Target: ChsH2 rubredoxin-like zinc ribbon domain-containing protein, from unclassified Novosphingobium: MSLTLQCCRICGAVQYPFRDVCRACLSDDLEMRVTRVTGTVVSEAVIHRSLDTAVLSEGPLRLGAVASPLGIRVLALLAPGAGAGMSVELSPCAKSPGAIIAHPAQQA
Starting binder, a 74-residue minibinder: HRSKREIYLEMRDRFESIVERARREGLSEEEIREELRQIERDFKDHMGPEWLFLLEVAIANPGAIEEVYRVMFQ

Backbone model:
């Protein structure tokens, strides 16, 4: 399970989501990199249904902020069994374009 | 006329302003939501689905705007 990330060819910063420029140095010299992304859930929240966010209508949704050793922080949906303090692996969420999902990491 | 860099920085600055004013307790959740919707309208042609998802998360949960800001811009 892999994500597509951007990596700045000038300063080496890794970023997700995609941006037109590097988050660190503002260069537009970015390359795509497909890689396995793991991290630790550092916070979680539950989002309830909202009239203004009907596209998120499969609520309530569990979301977590995930800090990765790659130096990025992402916001991901939390699969069953994933929660704060846990190691997770990130993958694209097939049901929600633009979203990623965090699954509990397999013990190595 | 605006470069990709200028658009990115403008979007960042607008979002940061919302976070700062919300932290000072000068904005209600409805005010935060409306300002985020204005950002969406103003910048949607420059956003992919990943950005739109994150913005919709903030609109659905205004209490998370600081975390969303960090994810989007840091």
């Amino acid at each position: 399970m892999s994500l597509t990330l951007q990596c700045c060819r000038i300063c080496g910063a890794v970023q997700y989501p995609f941006r037109d420029v590097c988050r660190a140095c503002l260069s537009d010299d970015l390359e795509m990199r497909v890689t396995r992304v793991t991290g630790t859930v550092v916070s979680e929240a539950v989002i309830h249904r909202s009239l203004d966010t009907a596209v998120l209508s499969e609520g309530p949704l569990r979301l977590g902020a995930v800090a990765s050793p790659l130096g990025i922080r992402v916001l991901a949906l939390l699969a069953p069994g994933a929660g704060a303090g846990m190691s997770v692996e990130l993958s694209p969420c097939a049901k929600s374009p633009g979203a990623i999902i965090a699954h509990p990491a397999q013990q190595a | 006329h605006r470069s990709k860099r200028e658009i990115y920085l403008e979007m960042r600055d607008r979002f940061e302003s919302i976070v700062e004013r919300a932290r000072r307790e000068g904005l209600s959740e409805e005010e935060i939501r409306e300002e985020l919707r204005q950002i969406e309208r103003d910048f949607k042609d420059h956003m992919g689905p990943e950005w739109l998802f994150l913005l919709e998360v903030a609109i659905a949960n205004p209490g998370a705007i600081e975390e969303v800001y960090r994810v989007m811009f840091q």
Every structure and every binding effect described here was computed, not measured, and any of them could be wrong.

The first variant carried a single swap, F53E, and was predicted to be deleterious. Position 53 sits in helix 3 of the binder, where the template's F53 lay against the target's G98 and A99. E53 only grazed G98 and lost A99. The likely reason is that a charged side chain without a ring is a poor substitute for phenylalanine on a mostly nonpolar patch. The template stayed as it was.

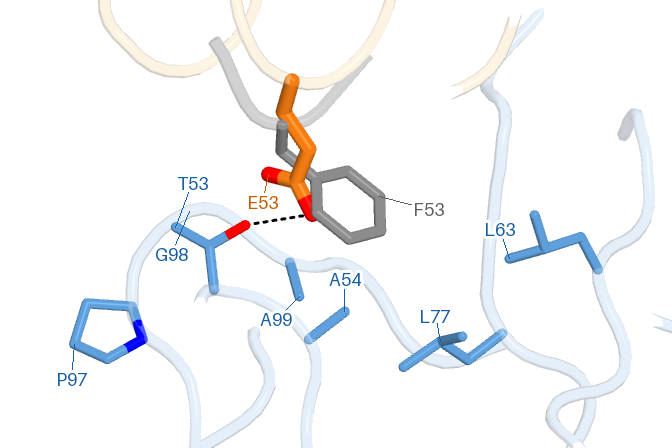
F53E on the binder, with the old side chain in gray, the new one in orange, and target residues including L63, L77, G98 and A99 in blue. Dashes in these pictures mark polar contacts in a single prediction; the discussion ignores those that don't recur across predictions.

The next variant combined R33Y + R37D + N61F + M72H, and its predicted binding was weaker. N61, in the loop between helices 3 and 4, had touched the target's I47; F61 touched both I47 and A45. In helix 4, H72 kept the backbone H-bond that M72 made to the target's R19 and also leaned on that residue. Positions 33 and 37, in helix 2, had no lasting contact before or after. The contacts therefore don't explain the drop, and with four swaps made together none can be blamed. The template was kept.

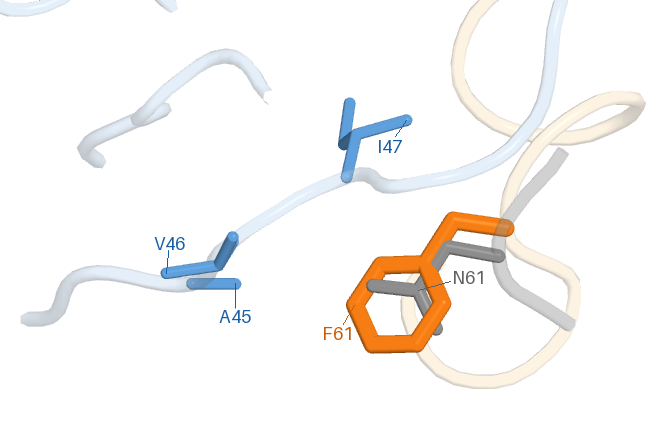
N61F beside the target's A45, V46 and I47.

Y8K + L9W + P49L + F53L followed, and this variant was expected to be a much weaker binder. The model gave no trustworthy bound pose, so the new side chains have no contacts to report. In the template, Y8 of helix 1 touched the target's R19, V21 and L26, L9 touched L26, P49 lightly met P97 and G98, and F53 covered G98 and A99. One possible factor is Y8K, which would put a positive charge where an aromatic ring had met the positively charged R19. The swaps were not separated, and the template did not change.

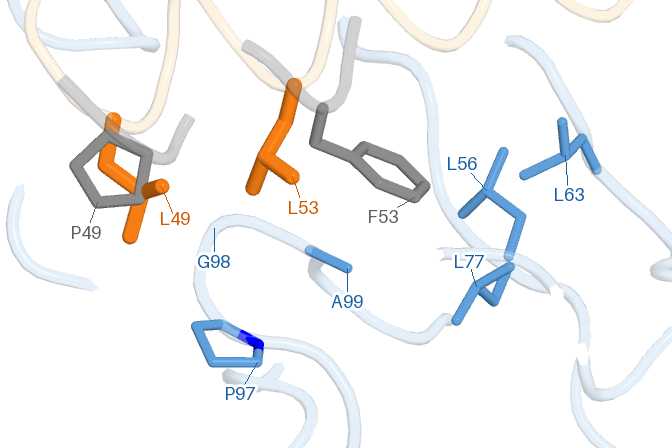
F53L and P49L, with the variant laid onto the earlier design's pose, near the target's L56, L63, L77, P97, G98 and A99.

F53W + V71N was predicted to be neutral. W53 kept G98 and A99 and also reached the target's V55, L63, L75 and L77. In helix 4, V71 had touched the target's V74 and L75 and made a backbone H-bond to R19. N71 kept all of that, and its side chain added H-bonds to the backbone of R73 and L75. Both positions gained contacts, yet no predicted benefit appeared, and the contacts don't say why. The template stayed.

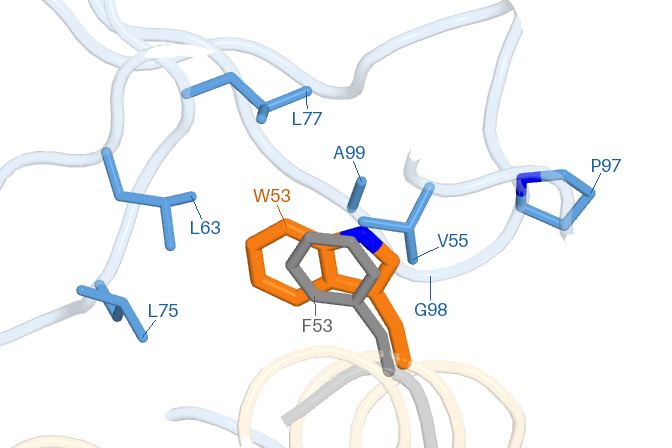
F53W against the target's V55, L63, L75, L77, P97, G98 and A99.

With E50Q + F53M + E56N + I59S, all in helix 3, predicted binding was unchanged. Q50 kept E50's contacts with the target's Y16, P17 and G98, and its side chain added an H-bond to the backbone of F18. M53 held A99 but lost G98. N56 settled against T53, where E56 had only brushed D52. Position 59 had no lasting contact either way. Small gains and a small loss may have cancelled out. The template was not replaced.

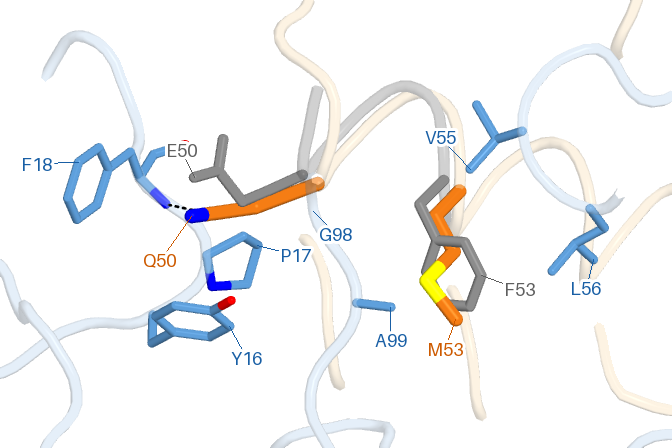
F53M and E50Q near the target's Y16, P17, F18, V55, L56, G98 and A99.

A64L was tried alone and was predicted to be beneficial. Position 64 lies in the loop leading into helix 4, and A64 had no lasting contact with the target. L64 made light contact with the target's A45, I47 and L63. A larger nonpolar side chain probably suits these nonpolar neighbors better than alanine's single methyl group. This variant became the new template.

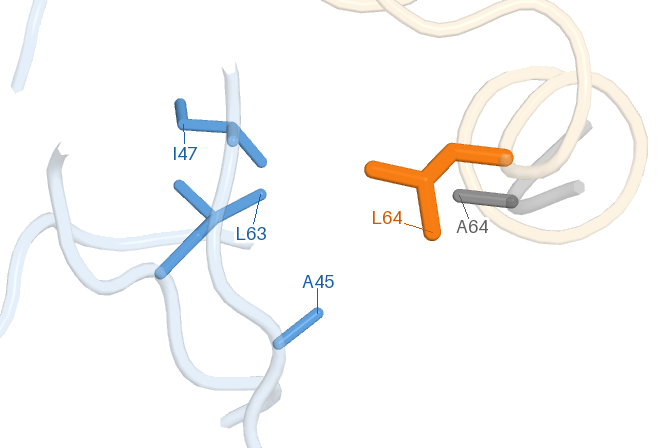
A64L beside the target's A45, I47 and L63.

On that template, K4W + F53Q was predicted to be strongly deleterious. K4, in helix 1, sat against the target's D20; W4 still touched D20 but brought no positive charge to it. Q53 touched the target's L51 and G98 and lost A99. Elsewhere, E50 let go of Y16 and V71 of V74, while E67 gained an H-bond to S43. Losing the charge opposite acidic D20 may have contributed, though F53Q came along with it. The A64L design remained the template.

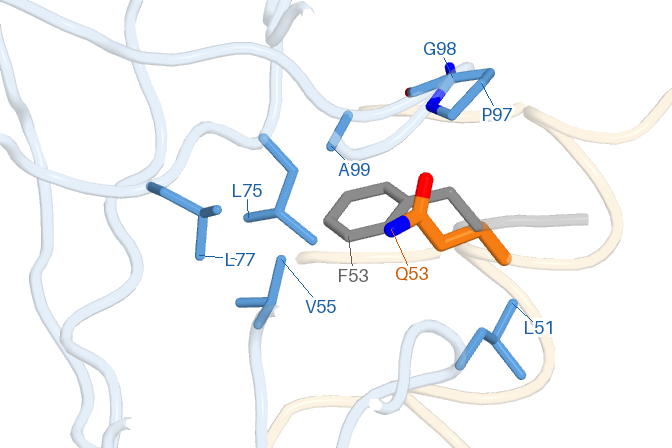
F53Q near the target's L51, V55, L75, L77, P97, G98 and A99.

E56R + V71L left predicted binding unchanged. R56 only skimmed the target's L51 and D52, where E56 had no lasting contact. L71 kept the backbone H-bond to R19 and the contacts with V74 and L75, and added R73. Leucine is nonpolar like valine and only a little larger, which may be why so little changed at position 71. The template stood.

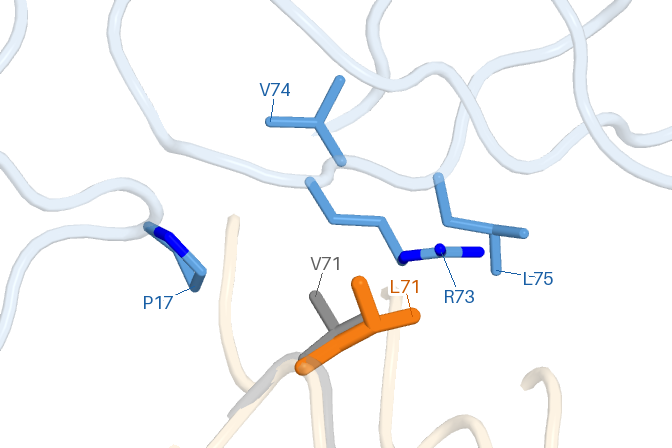
V71L against the target's P17, R73, V74 and L75.

E56Q + N61W was also predicted to be neutral. Q56 lightly touched the target's L51 and L56. N61 had touched I47 and made a side-chain H-bond to the backbone of H48; W61 kept I47 but lost the H-bond. The larger ring may have made up for the missing polar contact, but no more than that. The template was unchanged.

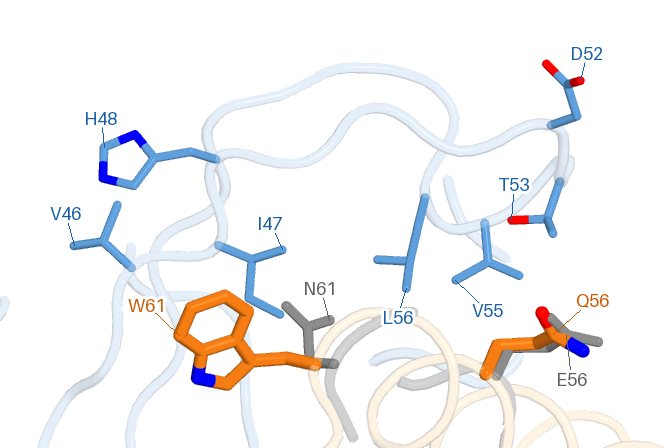
N61W and E56Q near the target's V46, I47, H48, D52, T53, V55 and L56.

H46Q + N61K was expected to be a stronger binder. K61 kept the contact with the target's I47, and its side chain made an H-bond to the backbone of V46 in place of N61's to H48. L64 now also rested on A45. Position 46, in helix 2, had no lasting contact before or after. Lysine's long side chain probably helps, because it can lie along nonpolar residues and still end in a polar group. H46Q was not tested separately. This variant became the new template.

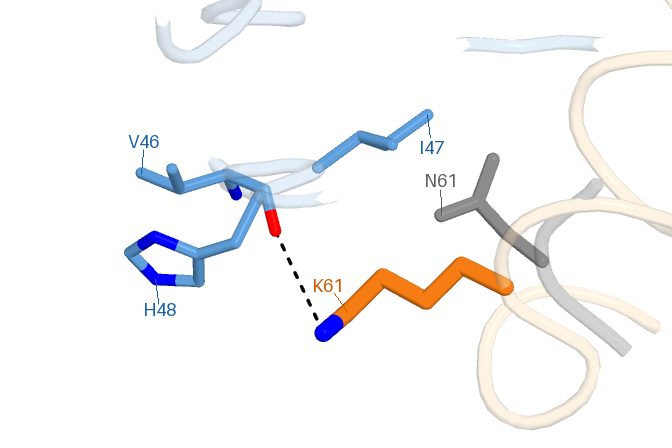
N61K beside the target's V46, I47 and H48.

R5S + R37M + P49N + L54F gave much weaker predicted binding. In helix 1, R5 had lain against the target's L26; S5 only grazed L26 and V21. M37 lost R37's light contact with D52. N49 settled on P97, and F54 kept L54's contacts with P17 and L75. The short serine covers less of the target than arginine, which may be part of the loss, but four swaps were made at once. The template was retained.

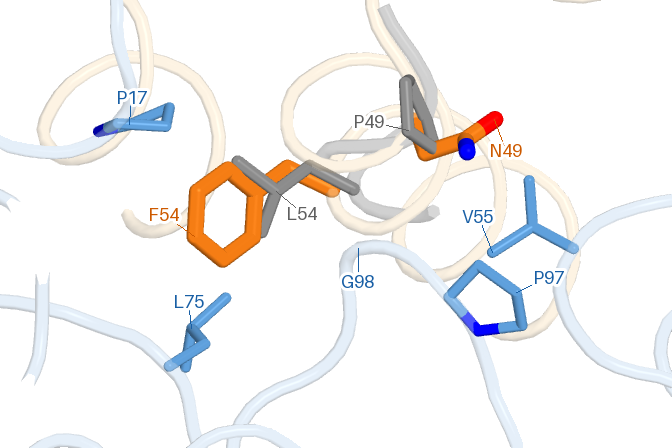
L54F and P49N near the target's P17, V55, L75, P97 and G98.

R5Y + V57Y + K61I + V71E was predicted to be strongly deleterious, again without a bound pose that could be trusted. The template's R5 touched the target's L26, V57 touched I47 and L63, K61 touched I47 and H-bonded to the backbone of V46, and V71 touched V74 and L75. Tyrosine is much bulkier than valine, so V57Y may not have fitted, but nothing isolates it. The template stayed in place.

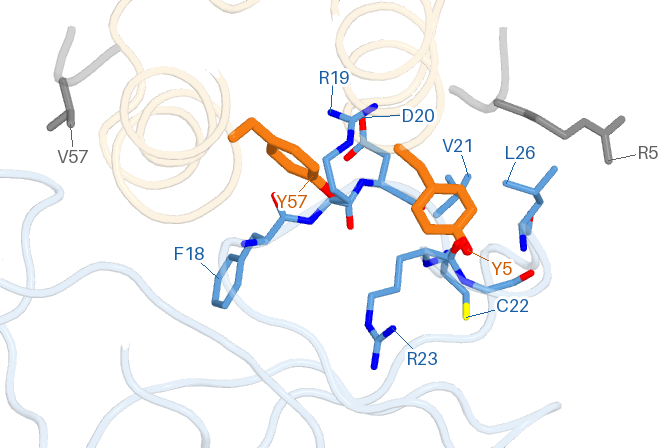
V57Y and R5Y, with the variant laid onto the earlier design's pose, near target residues from F18 to L26.

K4Q + L9F + F53M + L54M was expected to be a far weaker binder. Q4 still touched the target's D20, and F9 still touched L26. M53 held G98 and A99 and added V55 and L56, but M54 kept only L75 and lost P17. Nearby, R5 moved from L26 to V21, and Y8 lost L26. As with K4W, the positive charge facing D20 was gone, a plausible but unisolated cause. No swap was carried forward.

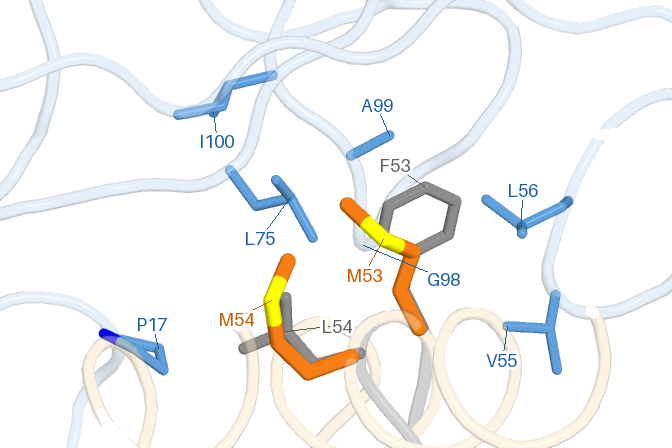
F53M and L54M near the target's P17, V55, L56, L75, G98, A99 and I100.

For Y8W + E50K + F53T + E56V, predicted binding was greatly reduced. W8 kept the target's R19 and V21 but lost L26. K50 kept P17 and G98 and added Y16. T53 touched V55 and G98, with a side-chain H-bond to the backbone of G98, but lost A99. V56 exchanged T53 for L56. Threonine is small and has no ring, so it may have covered this nonpolar patch poorly, though the other swaps could matter as much. The template was kept.

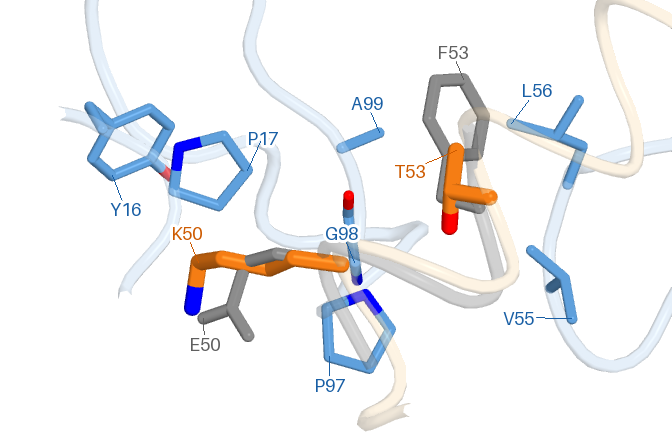
F53T and E50K near the target's Y16, P17, V55, L56, P97, G98 and A99.

F53W + E56N + E66R + V71N was predicted to be beneficial. W53 touched the target's L56, L63, L75, L77, G98 and A99. N56 made an H-bond to T53 and touched T53, V55 and L56. The N71 side chain H-bonded to the backbone of Y16 and L75, its own backbone H-bonded to R19, and it still touched V74. R66, in helix 4, had no lasting contact. R5 lost L26, and Q74 lost its backbone H-bond to R23. Tryptophan's large aromatic surface probably suits the nonpolar patch, but F53W + V71N had been neutral on the original template, so the credit belongs to the set. This variant became the new template.

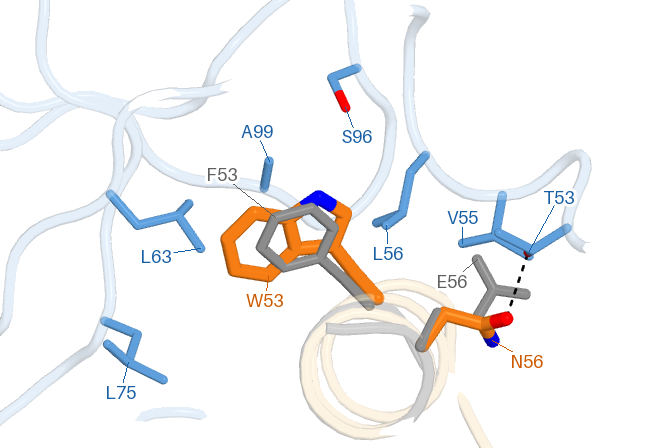
F53W and E56N near the target's T53, V55, L56, L63, L75, S96 and A99.

E50W + N71S was predicted to be strongly deleterious. W50 kept E50's contacts with the target's P17 and G98. S71 kept the backbone H-bond to R19 and the side-chain H-bond to the backbone of L75, but lost Y16 and V74. Around them, W51 and L54 came away from P17, and K61 lost its H-bond to V46. Serine is shorter than asparagine and probably reaches less, while the part played by E50W is unclear. The template stayed.

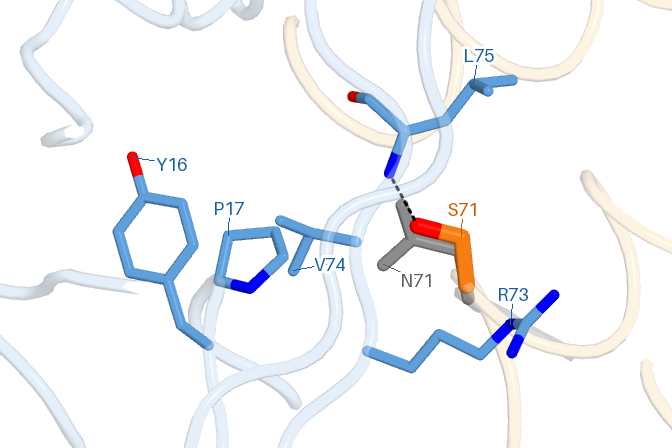
N71S near the target's Y16, P17, R73, V74 and L75.

R37Q + K61E gave weaker predicted binding. R37 had formed a salt bridge with the target's D52; Q37 had no lasting contact. K61 had touched A45, V46 and I47 and H-bonded to the backbone of V46, whereas E61 touched only I47. E29 gained a salt bridge with R49, but N71 lost its H-bond to Y16. Glutamine has no charge to pair with D52, a likely part of the loss. The template was not replaced.

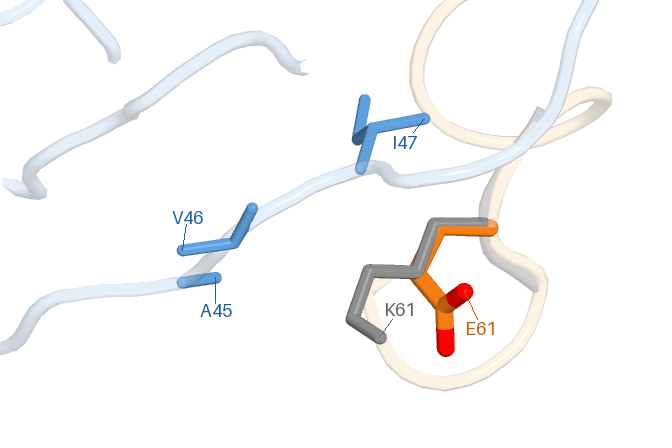
K61E beside the target's A45, V46 and I47.

The best design overall was therefore the one completed by F53W + E56N + E66R + V71N, on top of A64L and H46Q + N61K. It is predicted to bind much more strongly than the starting binder.
Final binder: HRSKREIYLEMRDRFESIVERARREGLSEEEIREELRQIERDFKDQMGPEWLWLLNVAIAKPGLIREVYRNMFQ

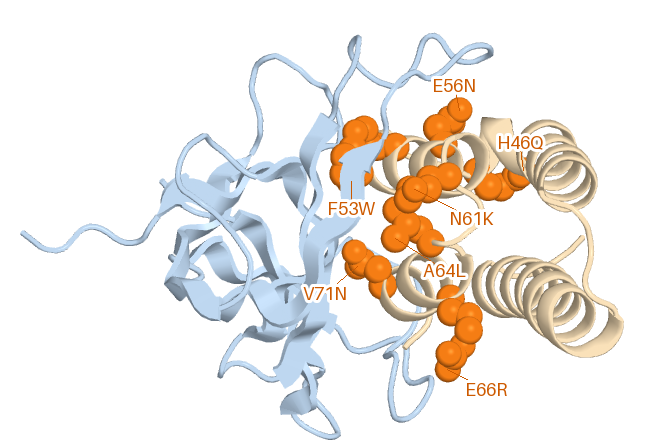
The whole final complex, with the target in pale blue, the binder in pale orange, and the side chains that differ from the start as orange spheres.

The predictions favor a binder that covers this target's nonpolar patch and places polar or charged groups at a few points around it. Position 53 carries much of the interface and seems to want a broad aromatic side chain facing L63, L75, L77, G98 and A99. Glutamate there was unfavorable on its own; glutamine, threonine and leucine appeared only in variants that fared much worse, and methionine was neutral in one set and part of a poor one in another. Position 64 favors leucine, the only gain tied to a single swap.

Position 61 favors lysine, which combines nonpolar contact with an H-bond to the backbone of V46. Tryptophan was neutral there, while phenylalanine, isoleucine and glutamate all came in weaker sets. At 71, asparagine suits the exposed backbone of Y16 and L75, and leucine was tolerated on an earlier template; serine and glutamate came in poor sets. At 56, asparagine can H-bond to T53.

Keeping K4 near D20 and R37 near D52 looks prudent, since every set that changed either was predicted to be weaker. The same holds for R5, Y8, L9, L54 and V57. At 50, glutamine was tolerated, but lysine and tryptophan came in much weaker sets. Most of these swaps were made in groups, so the lessons beyond F53E and A64L remain tentative.